Shaping an antibody against the Toprim domain of RecR

A proline near the end of a helix is the landmark of this site on the Toprim domain of Cutibacterium acnes recombination protein RecR. Nonpolar side chains and exposed backbone surround it, with a glutamate and an arginine farther out. The binder is an antibody Fv, numbered sequentially along each chain. All structures and binding outcomes here are computed predictions, with no laboratory measurement behind them.

Target: SMICVVEESKDVIAVERTRQFRGLYHVLGGAISPLDGKGPADLHIRELCQRLADETVTEVILATNPNLEGEATATYLSRLIAPMGVTVSRLASGLP

Starting design and first lead: VH: EVTLKESGPALVKPTQTLTLTCTFSGFSNPTDIRIIGWIRQPPGKALEWLANIFWDDKKYYNPSLKNRLTISKDTSKNQVVLTMTNMDPVDTATYYCARIRSSRSLVWGQGTMVTVSS VL: DIQMTQSPSSLSASVGDRVTITCLASEDILDLLAWYQQKPGKAPKLLIYAGDKLESGVPSRFSGSGSGTDYTLTISSLQPEDFATYYCQQGVSYPYTFGGGTKVEIK

Predicted starting complex, target first:
Amino acid sequence: SMICVVEESKDVIAVERTRQFRGLYHVLGGAISPLDGKGPADLHIRELCQRLADETVTEVILATNPNLEGEATATYLSRLIAPMGVTVSRLASGLP
Amino acid sequence: EVTLKESGPALVKPTQTLTLTCTFSGFSNPTDIRIIGWIRQPPGKALEWLANIFWDDKKYYNPSLKNRLTISKDTSKNQVVLTMTNMDPVDTATYYCARIRSSRSLVWGQGTMVTVSS
Amino acid sequence: DIQMTQSPSSLSASVGDRVTITCLASEDILDLLAWYQQKPGKAPKLLIYAGDKLESGVPSRFSGSGSGTDYTLTISSLQPEDFATYYCQQGVSYPYTFGGGTKVEIK
């Protein structure tokens, strides 16, 4: 199965409207933001790791926002997920 | 059930290159073997991870062994090959291959002991 | 690199004893912690993954607990086949790193 990772609950609706993804969602509750004092510990990343420990998940789509914080978050998650052996991809950054 | 077996020389001289082969079997679909990794254990000491190779040919290496390791796969032979250059007596260890999922070693080979001495 | 400190390095115990082994990570490993059992001359065998999840076929007397940086393996009633060396391993970042091991010996 596949999990699409988004920053906020409202982003689920935006991804659904593209009709490019069918699967489960994981909502991080924000993005990594040094200026706002938000690090990985302030996001639902631990919960994501627990979901990925389940061998049924084979692919993760990173759909954080196409801005500095969203790309930093995607880079962090890509490095974190690499040891876990799932396919990681980035949702196309072109505007819908 | 997936099984793995390591093969390679038992004795290597210092400065030589070690080549180890992991052969895997007991699977329905080769693509279900998503990650193969290598781990070593010096006699009486702790385990040390060496490298992983993914089904899509992504490769990760222990940085402590800078540029000494190369991992590759031959899916037609159900094999993963590890090479380690410039062997030294401190590299004497049992070398294991393992099937990796979710950051853990699910299935281990029996291991092959490699001694590095003149 | 994330350092894994395992304690004690060895212990002596009797059949039926409750055994507790601890593993301390140098930083938060997000519960991505595995425990392995290794008998002399054999490859390690996975017991626990994701901190507290029991691998299929592993007896229920083995359990894992902890979060963040502090993790514990417990054997509730030690059996003769449990005398072995146990290792923890973090899987949150490369390189994977292992604890130094805990040898459980017969008293």
């Amino acid at each position: 199965s596949m999990i699409c990772v988004v920053e906020e609950s409202k982003d689920v609706i935006a991804v659904e409207r593209t009709r490019q993804f069918r699967g489960l969602y994981h909502v991080l509750g924000g993005a990594i933001s040094p200026l706002d004092g938000k690090g990985p510990a302030d996001l639902h990343i631990r919960e994501l790791c627990q979901r990925l420990a389940d061998e049924t998940v084979t692919e993760v789509i990173l759909a954080t926002n196409p801005n500095l914080e969203g790309e930093a978050t995607a880079t962090y998650l890509s490095r974190l997920i690499a040891p876990m052996g799932v396919t990681v991809s980035r949702l196309a950054s072109g505007l819908p | 059930e997936v099984t793995l077996k390591e093969s390679g020389p038992a004795l290597v001289k210092p400065t030589q290159t070690l080549t180890l082969t992991c052969t895997f079997s007991g699977f329905s679909n080769p693509t279900d073997i998503r990650i193969i990794g290598w781990i070593r254990q010096p006699p009486g000491k702790a385990l040390e991870w060496l490298a992983n190779i993914f089904w899509d040919d992504k490769k990760y290496y222990n940085p402590s062994l800078k540029n000494r390791l190369t991992i590759s796969k031959d899916t037609s032979k159900n094999q993963v090959v590890l090479t380690m250059t410039n062997m030294d007596p401190v590299d004497t260890a049992t070398y294991y291959c393992a099937r990796i999922r979710s950051s853990r070693s699910l299935v281990w080979g029996q291991g092959t002991m490699v001694t590095v001495s003149s | 690199d994330i350092q894994m400190t395992q304690s004690p390095s060895s212990l002596s115990a009797s059949v039926g004893d409750r055994v507790t082994i601890t593993c301390l990570a140098s930083e938060d490993i997000l519960d991505l912690l595995a425990w392995y059992q290794q008998k002399p001359g054999k490859a390690p065998k996975l017991l626990i993954y994701a901190g507290d999840k029991l691998e299929s076929g592993v007896p229920s007397r083995f359990s894992g607990s902890g979060s963040g940086t502090d993790y514990t393996l417990t054997i509730s009633s030690l059996q003769p086949e449990d005398f072995a060396t146990y290792y923890c391993q973090q899987g949150v970042s490369y390189p994977y790193t292992f604890g130094g091991g805990t040898k459980v010996e017969i008293k």

Round 1. Heavy-chain Arg101 rests against target Glu55, heavy-chain Leu106 grazes it, and light-chain Ser93 grazes target Pro83. What follows from changing Arg101 to Lys, Leu106 to Arg and Ser93 to Phe?

Result: Predicted binding is probably reduced, and the lead stays. Both new basic residues form salt bridges with Glu55, and Phe93 meets target Tyr76, Arg79 and Leu80. Heavy-chain Ser102 loses its hydrogen bonds to target Leu52 and Met84 while gaining one to Pro83, a shift that may offset those additions.

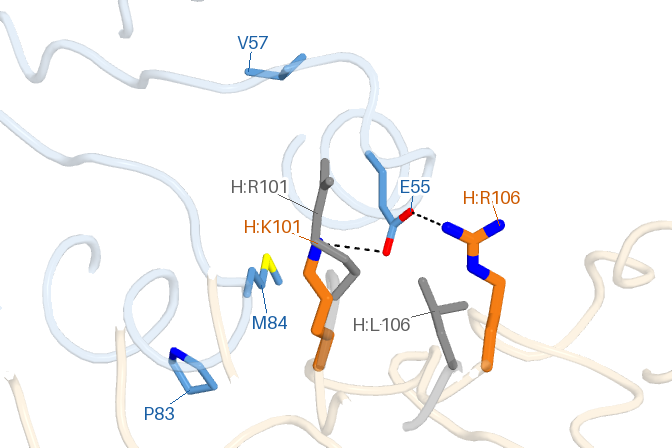
Heavy-chain Arg101 to Lys and Leu106 to Arg near target Glu55, with old side chains gray, new ones orange and target residues blue. Dashes in these pictures mark polar contacts in a single prediction; the text goes by what most predictions agree on, which may be fewer bonds.

Round 2. Heavy-chain Arg101 lies against target Glu55, while heavy-chain Ser102 touches target Ala53 and hydrogen-bonds to the backbone of Leu52 and Met84. How do Arg101 to Leu and Ser102 to Arg fare?

Result: Predicted binding is greatly improved, and this becomes the current lead. Arg102 bonds to the backbone of target Leu52 and Val57 and lies along Leu52, Ala53, Met84 and Val86. Leu101 still touches Glu55, which gains a salt bridge from heavy-chain Arg99. Arginine plausibly suits position 102 because its long stem covers nonpolar surface while its tip reaches backbone carbonyls.

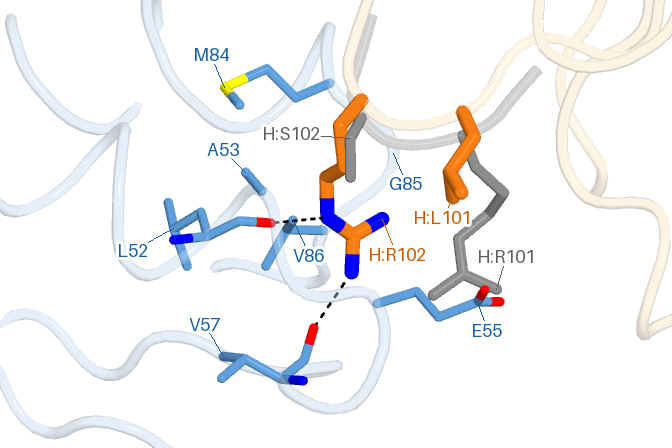
Heavy-chain Ser102 to Arg and Arg101 to Leu, with target Leu52, Glu55, Val57 and Met84.

Round 3. Heavy-chain Phe54 contacts target Pro83, and heavy-chain Leu101 contacts target Glu55. What do Phe54 to Leu and Leu101 to Arg do?

Result: Predicted binding is essentially unchanged, so neither is kept. Leu54 still meets Pro83. Arg101 forms a salt bridge with Glu55 as heavy-chain Arg99 loses its own, apparently an even trade.

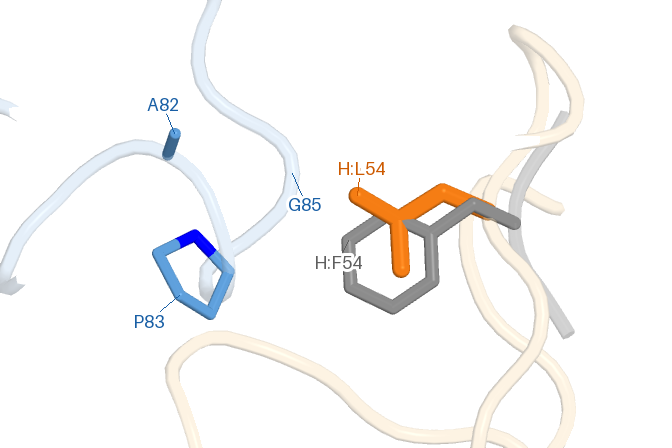
Heavy-chain Phe54 to Leu beside target Ala82, Pro83 and Gly85.

Round 4. Heavy-chain Phe54 sits on target Pro83, heavy-chain Leu106 has no lasting contact, and light-chain Leu32 touches target Cys49. What about Phe54 to Leu, Leu106 to Val and Leu32 to Val?

Result: The design scores above the current lead and replaces it. Leu54 only skims the target, Val106 stays clear, Val32 keeps Cys49, and heavy-chain Ile35 gains target Met84. Smaller side chains may let the surfaces settle together, though no single edit can take the credit.

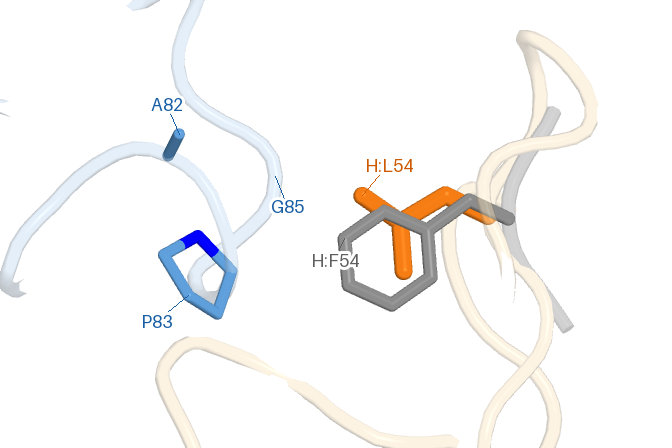
Heavy-chain Phe54 to Leu, with target Ala82, Pro83 and Gly85.

Round 5. Heavy-chain Trp55 brushes target Gly85 and Thr87, light-chain Asp28 forms a salt bridge with target Arg46, and light-chain Lys53 hydrogen-bonds to target Gln50. How do Trp55 to His, Asp28 to Glu and Lys53 to Val compare?

Result: They score about level with the current lead, which stays. His55 brushes Gly85, Glu28 leaves Arg46 for target Ala41, and Val53 loses contact. New packing elsewhere, on target Gly85 and Ile45, may compensate.

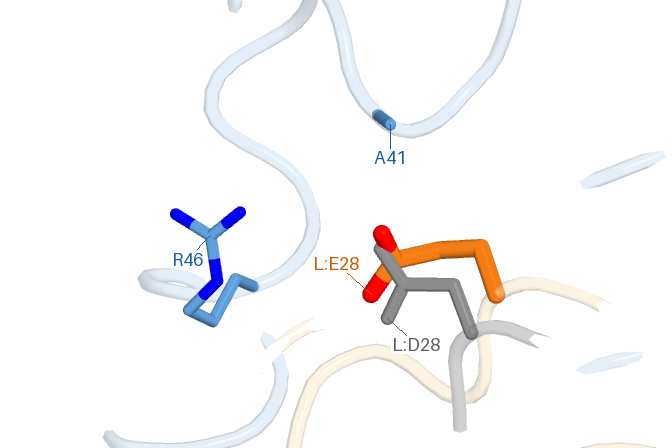
Light-chain Asp28 to Glu near target Ala41 and Arg46.

Round 6. Heavy-chain Arg99 pairs with target Glu55, and heavy-chain Arg102 bonds to the backbone of target Leu52, Asp54 and Val57. What happens with Arg99 to Lys and Arg102 to Tyr?

Result: Predicted binding is slightly reduced, and both are dropped. Lys99 loses the salt bridge. Tyr102 bonds to the backbone of Leu52, Glu55 and Val57 and covers similar nonpolar surface, which may explain why the cost is small.

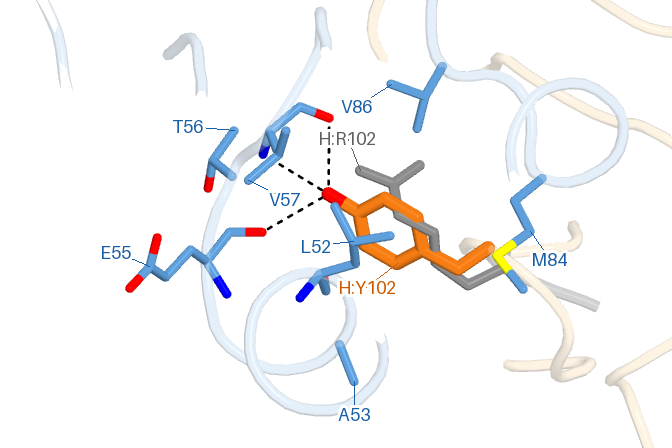
Heavy-chain Arg102 to Tyr among target Leu52, Glu55, Val57 and Val86.

Round 7. Heavy-chain Ile35 touches target Met84 and Gly85, heavy-chain Leu101 touches target Glu55, and light-chain Gly51 has no regular partner. What comes of Ile35 to Val, Leu101 to Arg and Gly51 to Ala?

Result: Predicted binding is about the same, and the lead holds. Val35 makes lighter contact and Ala51 stays clear. Arg101 again takes the Glu55 salt bridge from heavy-chain Arg99, suggesting that a second arginine merely competes with the first.

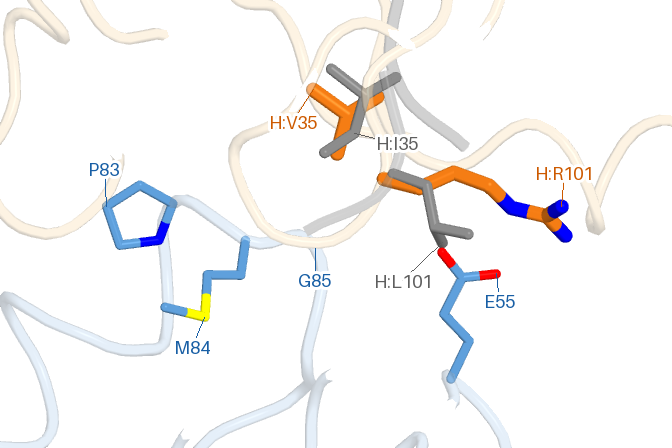
Heavy-chain Ile35 to Val and Leu101 to Arg, with target Glu55, Met84 and Gly85.

Round 8. Heavy-chain Tyr60 lies against target Pro83, and light-chain Leu30 against target Arg46 and Cys49. What is the effect of Tyr60 to Ile and Leu30 to Trp?

Result: The pair is predicted to destabilize the complex greatly and is discarded. Trp30 adds target Pro40, Ile45 and Leu80 and a hydrogen bond to Tyr76, but Ile60 lets go of Pro83. Aromatic rings stack well on proline, so losing the tyrosine may outweigh those gains.

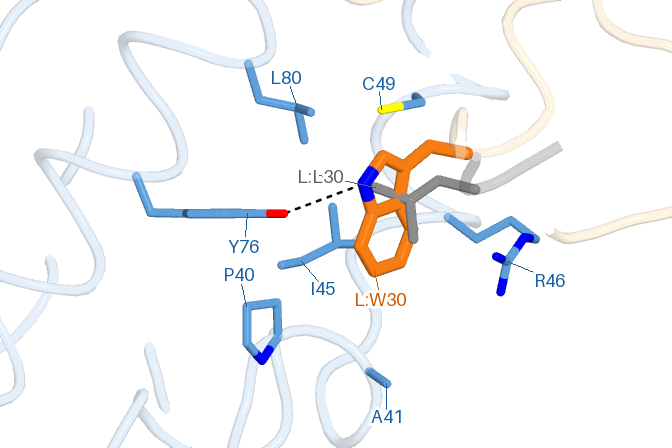
Light-chain Leu30 to Trp among target Ile45, Arg46, Tyr76 and Leu80.

Round 9. Heavy-chain Ile35 contacts target Met84 and Gly85, and light-chain Tyr94 contacts target Pro83. Where do Ile35 to Val and Tyr94 to Leu leave the design?

Result: It is more likely to bind, by the model, and becomes the current lead. Val35 only grazes the target, while Leu94 keeps Pro83. Heavy-chain Leu54 gains Gly85 and light-chain Leu30 gains target Ile45, so less bulk may help neighbors seat.

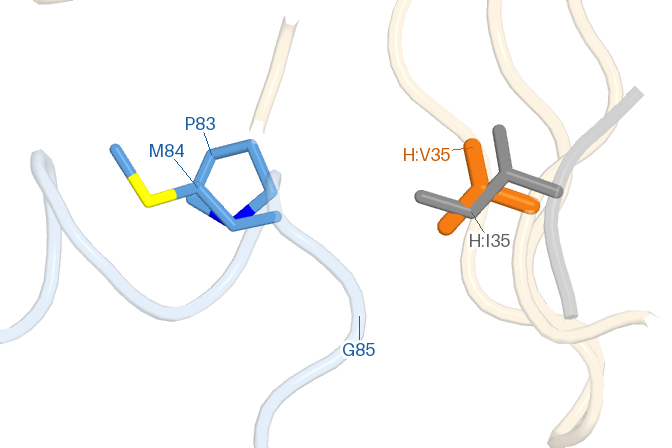
Heavy-chain Ile35 to Val beside target Pro83, Met84 and Gly85.

Round 10. Heavy-chain Asp56 has no stable contact, light-chain Val32 touches target Cys49, and light-chain Leu94 touches target Pro83. What do Asp56 to Asn, Val32 to Leu and Leu94 to Pro bring?

Result: The design scores slightly below the current lead and is set aside. Asn56 stays clear and Leu32 adds target Met84, but Pro94 loses Pro83, possibly part of the cost.

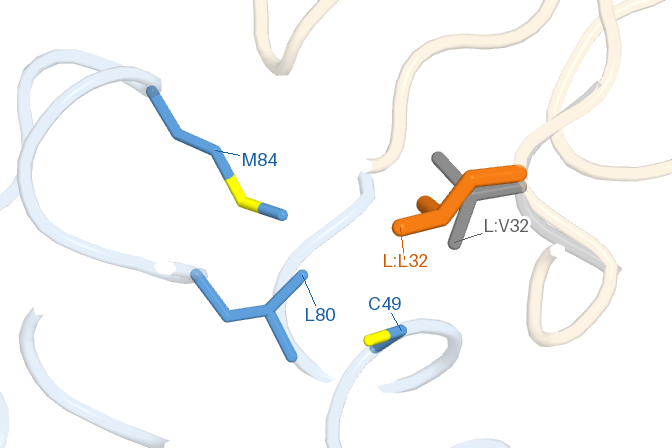
Light-chain Val32 to Leu near target Cys49, Leu80 and Met84.

Round 11. Light-chain Leu30 rests on target Ile45 and Arg46, and light-chain Asp31 forms a salt bridge with that arginine. How do Leu30 to Trp and Asp31 to Gln perform?

Result: Predicted binding is effectively unchanged, and the lead remains. Trp30 spreads over more surface and bonds to target Tyr76. Gln31 hydrogen-bonds to Arg46, but the salt bridges from light-chain positions 28 and 31 both disappear. Added packing may balance lost charge pairing.

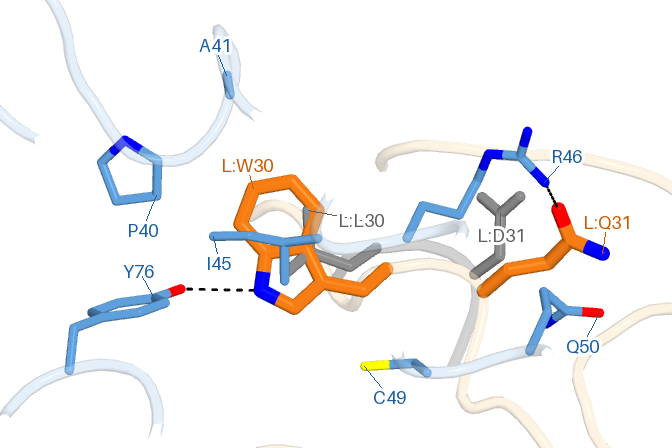
Light-chain Leu30 to Trp and Asp31 to Gln, with target Ile45, Arg46 and Tyr76.

Round 12. Heavy-chain Ile33 has no regular target partner, and light-chain Val32 meets target Cys49. What follows from Ile33 to Val and Val32 to Leu?

Result: Predicted binding falls slightly, so neither is kept. Val33 stays clear and Leu32 again adds target Met84. The contacts do not explain the decline.

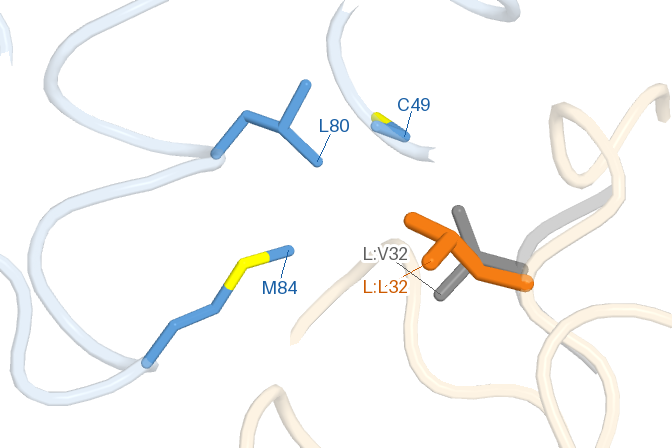
Light-chain Val32 to Leu beside target Cys49, Leu80 and Met84.

Round 13. Light-chain Val32 and Leu94 touch target Cys49 and Pro83, respectively. What about Val32 to Ile and Leu94 to Phe?

Result: The design scores below the current lead, which stands. Ile32 keeps Cys49, but Phe94 loses Pro83 and light-chain Leu30 slips off target Arg46. The larger side chains may fit this surface less well.

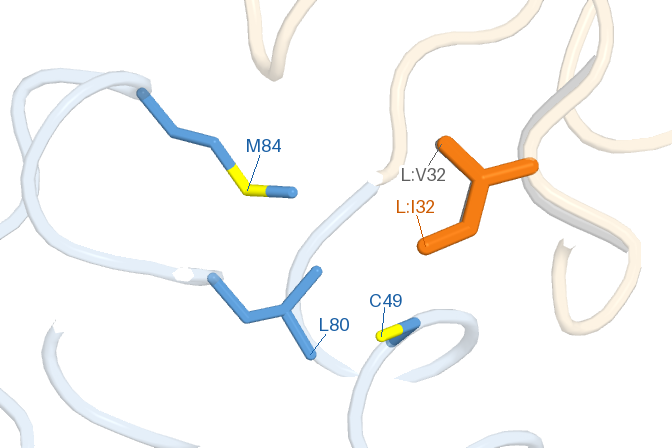
Light-chain Val32 to Ile, with target Cys49, Leu80 and Met84.

Round 14. Heavy-chain Leu54 lies on target Gly85, and light-chain Asp28 pairs with target Arg46. What happens with Leu54 to Trp and Asp28 to Leu?

Result: Predicted binding is sharply reduced, and both are dropped. Trp54 covers target Ala82 through Gly85, but heavy-chain Arg34 loses its hydrogen bond to the Gly85 backbone. Leu28 cannot form the salt bridge and only brushes target Ala41. Either polar loss could contribute.

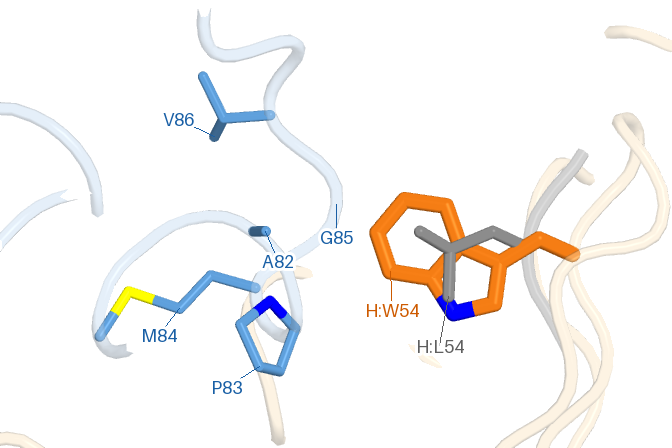
Heavy-chain Leu54 to Trp alongside target Ala82 through Val86.

Round 15. Heavy-chain Arg102 bonds to the backbone of target Leu52 and Val57 and covers nearby nonpolar residues, while light-chain Val92 touches target Leu80. How do Arg102 to Gly and Val92 to Phe fare?

Result: By the model, this design is far less likely to bind, and the lead stays. Phe92 keeps Leu80, but Gly102 merely grazes target Met84, and contacts with target Gly85 and Arg46 are lost elsewhere. Removing the arginine side chain is a likely cause, though it is not tested alone.

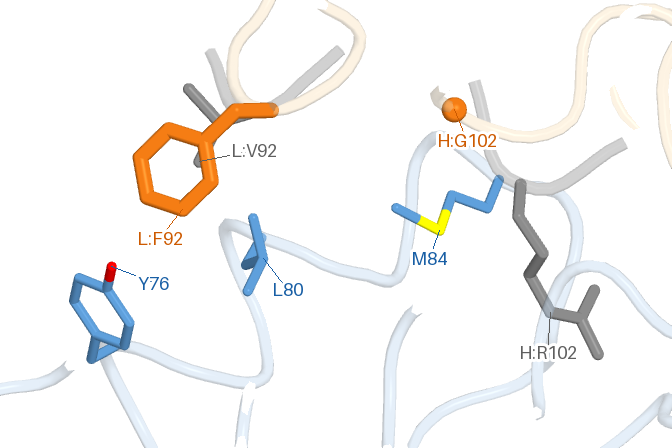
Heavy-chain Arg102 to Gly and light-chain Val92 to Phe near target Tyr76, Leu80 and Met84, with the old binder overlaid on the new pose.

Round 16. Light-chain Val92 and Leu94 sit against target Leu80 and Pro83, respectively. What do Val92 to Phe and Leu94 to Tyr do?

Result: They are predicted to destabilize the complex and are not kept. Phe92 retains Leu80, Tyr94 loses Pro83, and heavy-chain Arg102 loses target Met84. Two rings may be too bulky for this loop.

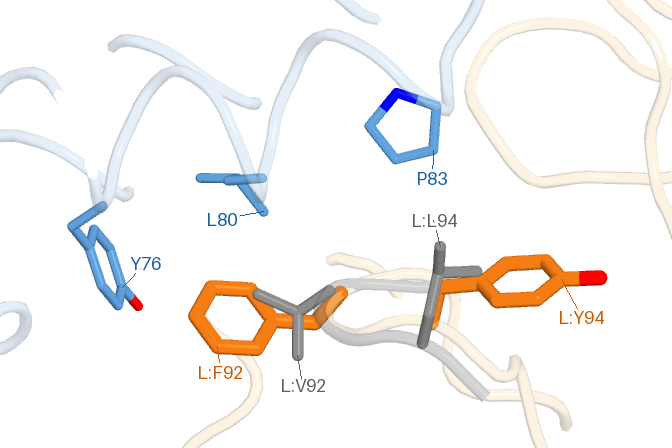
Light-chain Val92 to Phe and Leu94 to Tyr, with target Tyr76, Leu80 and Pro83.

Round 17. Heavy-chain Arg104 skims target Ala53, and light-chain Val92 contacts target Leu80. What comes of Arg104 to Phe and Val92 to Asp?

Result: The design scores far below the current lead and is discarded. Phe104 makes no lasting contact, and Asp92 only brushes target Tyr76 and Leu80. A carboxylate beside nonpolar surface probably sheds water without finding a compensating partner.

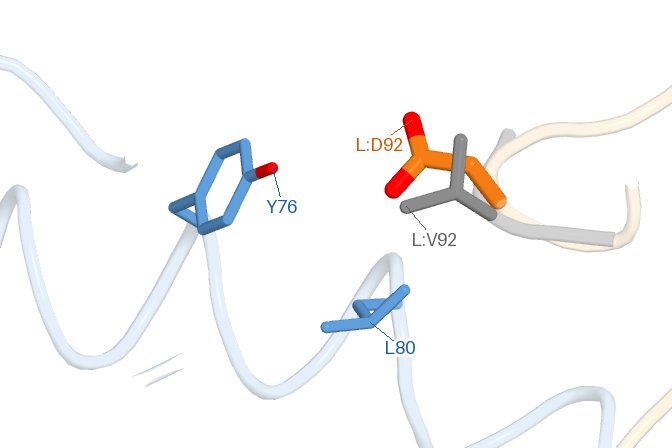
Light-chain Val92 to Asp near target Tyr76 and Leu80.

Round 18. Heavy-chain Thr31 and Val106 have no stable target contacts, and light-chain Leu94 touches target Pro83. What is the effect of Thr31 to Leu, Val106 to Phe and Leu94 to Tyr?

Result: Predicted binding is greatly reduced, and the lead holds. Leu31 and Phe106 stay clear and Tyr94 keeps Pro83, so direct contacts explain little. Light-chain Asp28 loses its salt bridge to target Arg46, perhaps through an indirect shift in the loops.

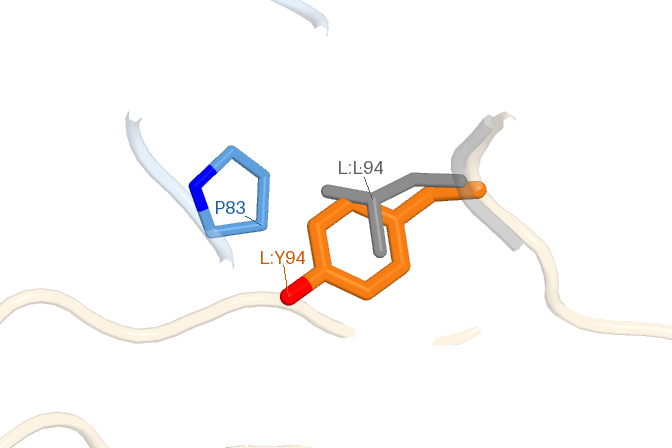
Light-chain Leu94 to Tyr beside target Pro83.

Round 19. Heavy-chain Ser103 and Arg104 lightly touch target Met84 and Ala53, respectively. How do Ser103 to Phe and Arg104 to Phe compare?

Result: They score slightly below the current lead and are dropped. Phe103 reaches target Cys49, Leu52 and Met84, while Phe104 stays clear. Lost hydrogen bonds from heavy-chain Arg34 to target Gly85 and heavy-chain Arg102 to Leu52 may outweigh the packing. The mild cost with Phe104 present also points toward light-chain Asp92 as the larger problem in round 17.

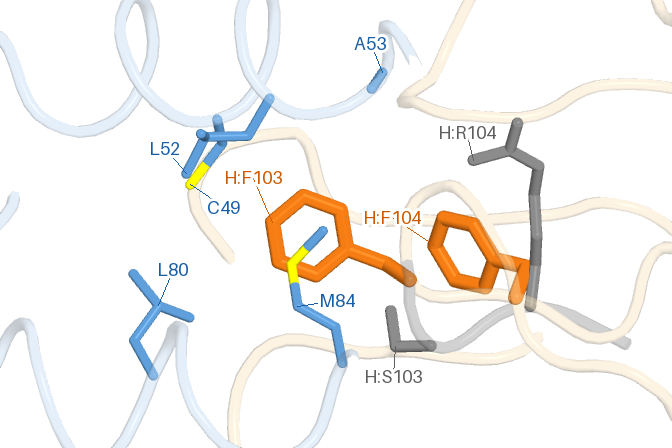
Heavy-chain Ser103 to Phe and Arg104 to Phe, with target Cys49, Leu52, Ala53 and Met84.

The best design overall is the lead from round 9, with predicted binding greatly improved over the start. It carries heavy-chain Ile35 to Val, Phe54 to Leu, Arg101 to Leu, Ser102 to Arg and Leu106 to Val, plus light-chain Leu32 to Val and Tyr94 to Leu.

Final design: VH: EVTLKESGPALVKPTQTLTLTCTFSGFSNPTDIRVIGWIRQPPGKALEWLANILWDDKKYYNPSLKNRLTISKDTSKNQVVLTMTNMDPVDTATYYCARILRSRSVVWGQGTMVTVSS VL: DIQMTQSPSSLSASVGDRVTITCLASEDILDVLAWYQQKPGKAPKLLIYAGDKLESGVPSRFSGSGSGTDYTLTISSLQPEDFATYYCQQGVSLPYTFGGGTKVEIK

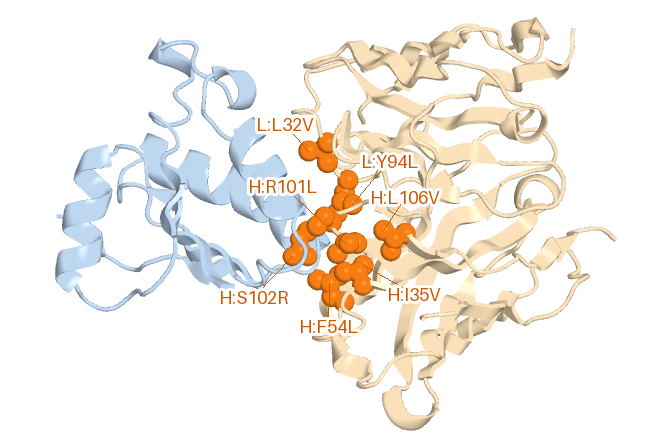
The whole final complex, with the target pale blue, the binder pale orange and side chains that differ from the start as orange spheres.

Against this target, the predictions favor a long side chain with a hydrogen-bonding tip at heavy-chain 102, reaching the backbone of target Leu52 and Val57 while covering Ala53, Met84 and Val86. Arginine serves, and tyrosine appears to come close. Around target Pro83 and Gly85, they favor the ring of heavy-chain Tyr60, the hydrogen bond from heavy-chain Arg34 and a moderate nonpolar residue at heavy-chain 54. Compact aliphatic residues suit the light chain, with Val32, Val92 and Leu94 meeting target Cys49, Leu80 and Pro83.

For the charges, the predictions favor heavy-chain Arg99 opposite target Glu55, and light-chain Asp28 and Asp31 opposite target Arg46, although packing can apparently replace some of this pairing. They give no reason to crowd more positive charge around Glu55. Since edits come in groups, the cautions are inferences: avoid stripping the side chain from heavy-chain 102, placing an acid beside target Leu80, or adding bulk that gains contact at the expense of hydrogen bonds to the target backbone.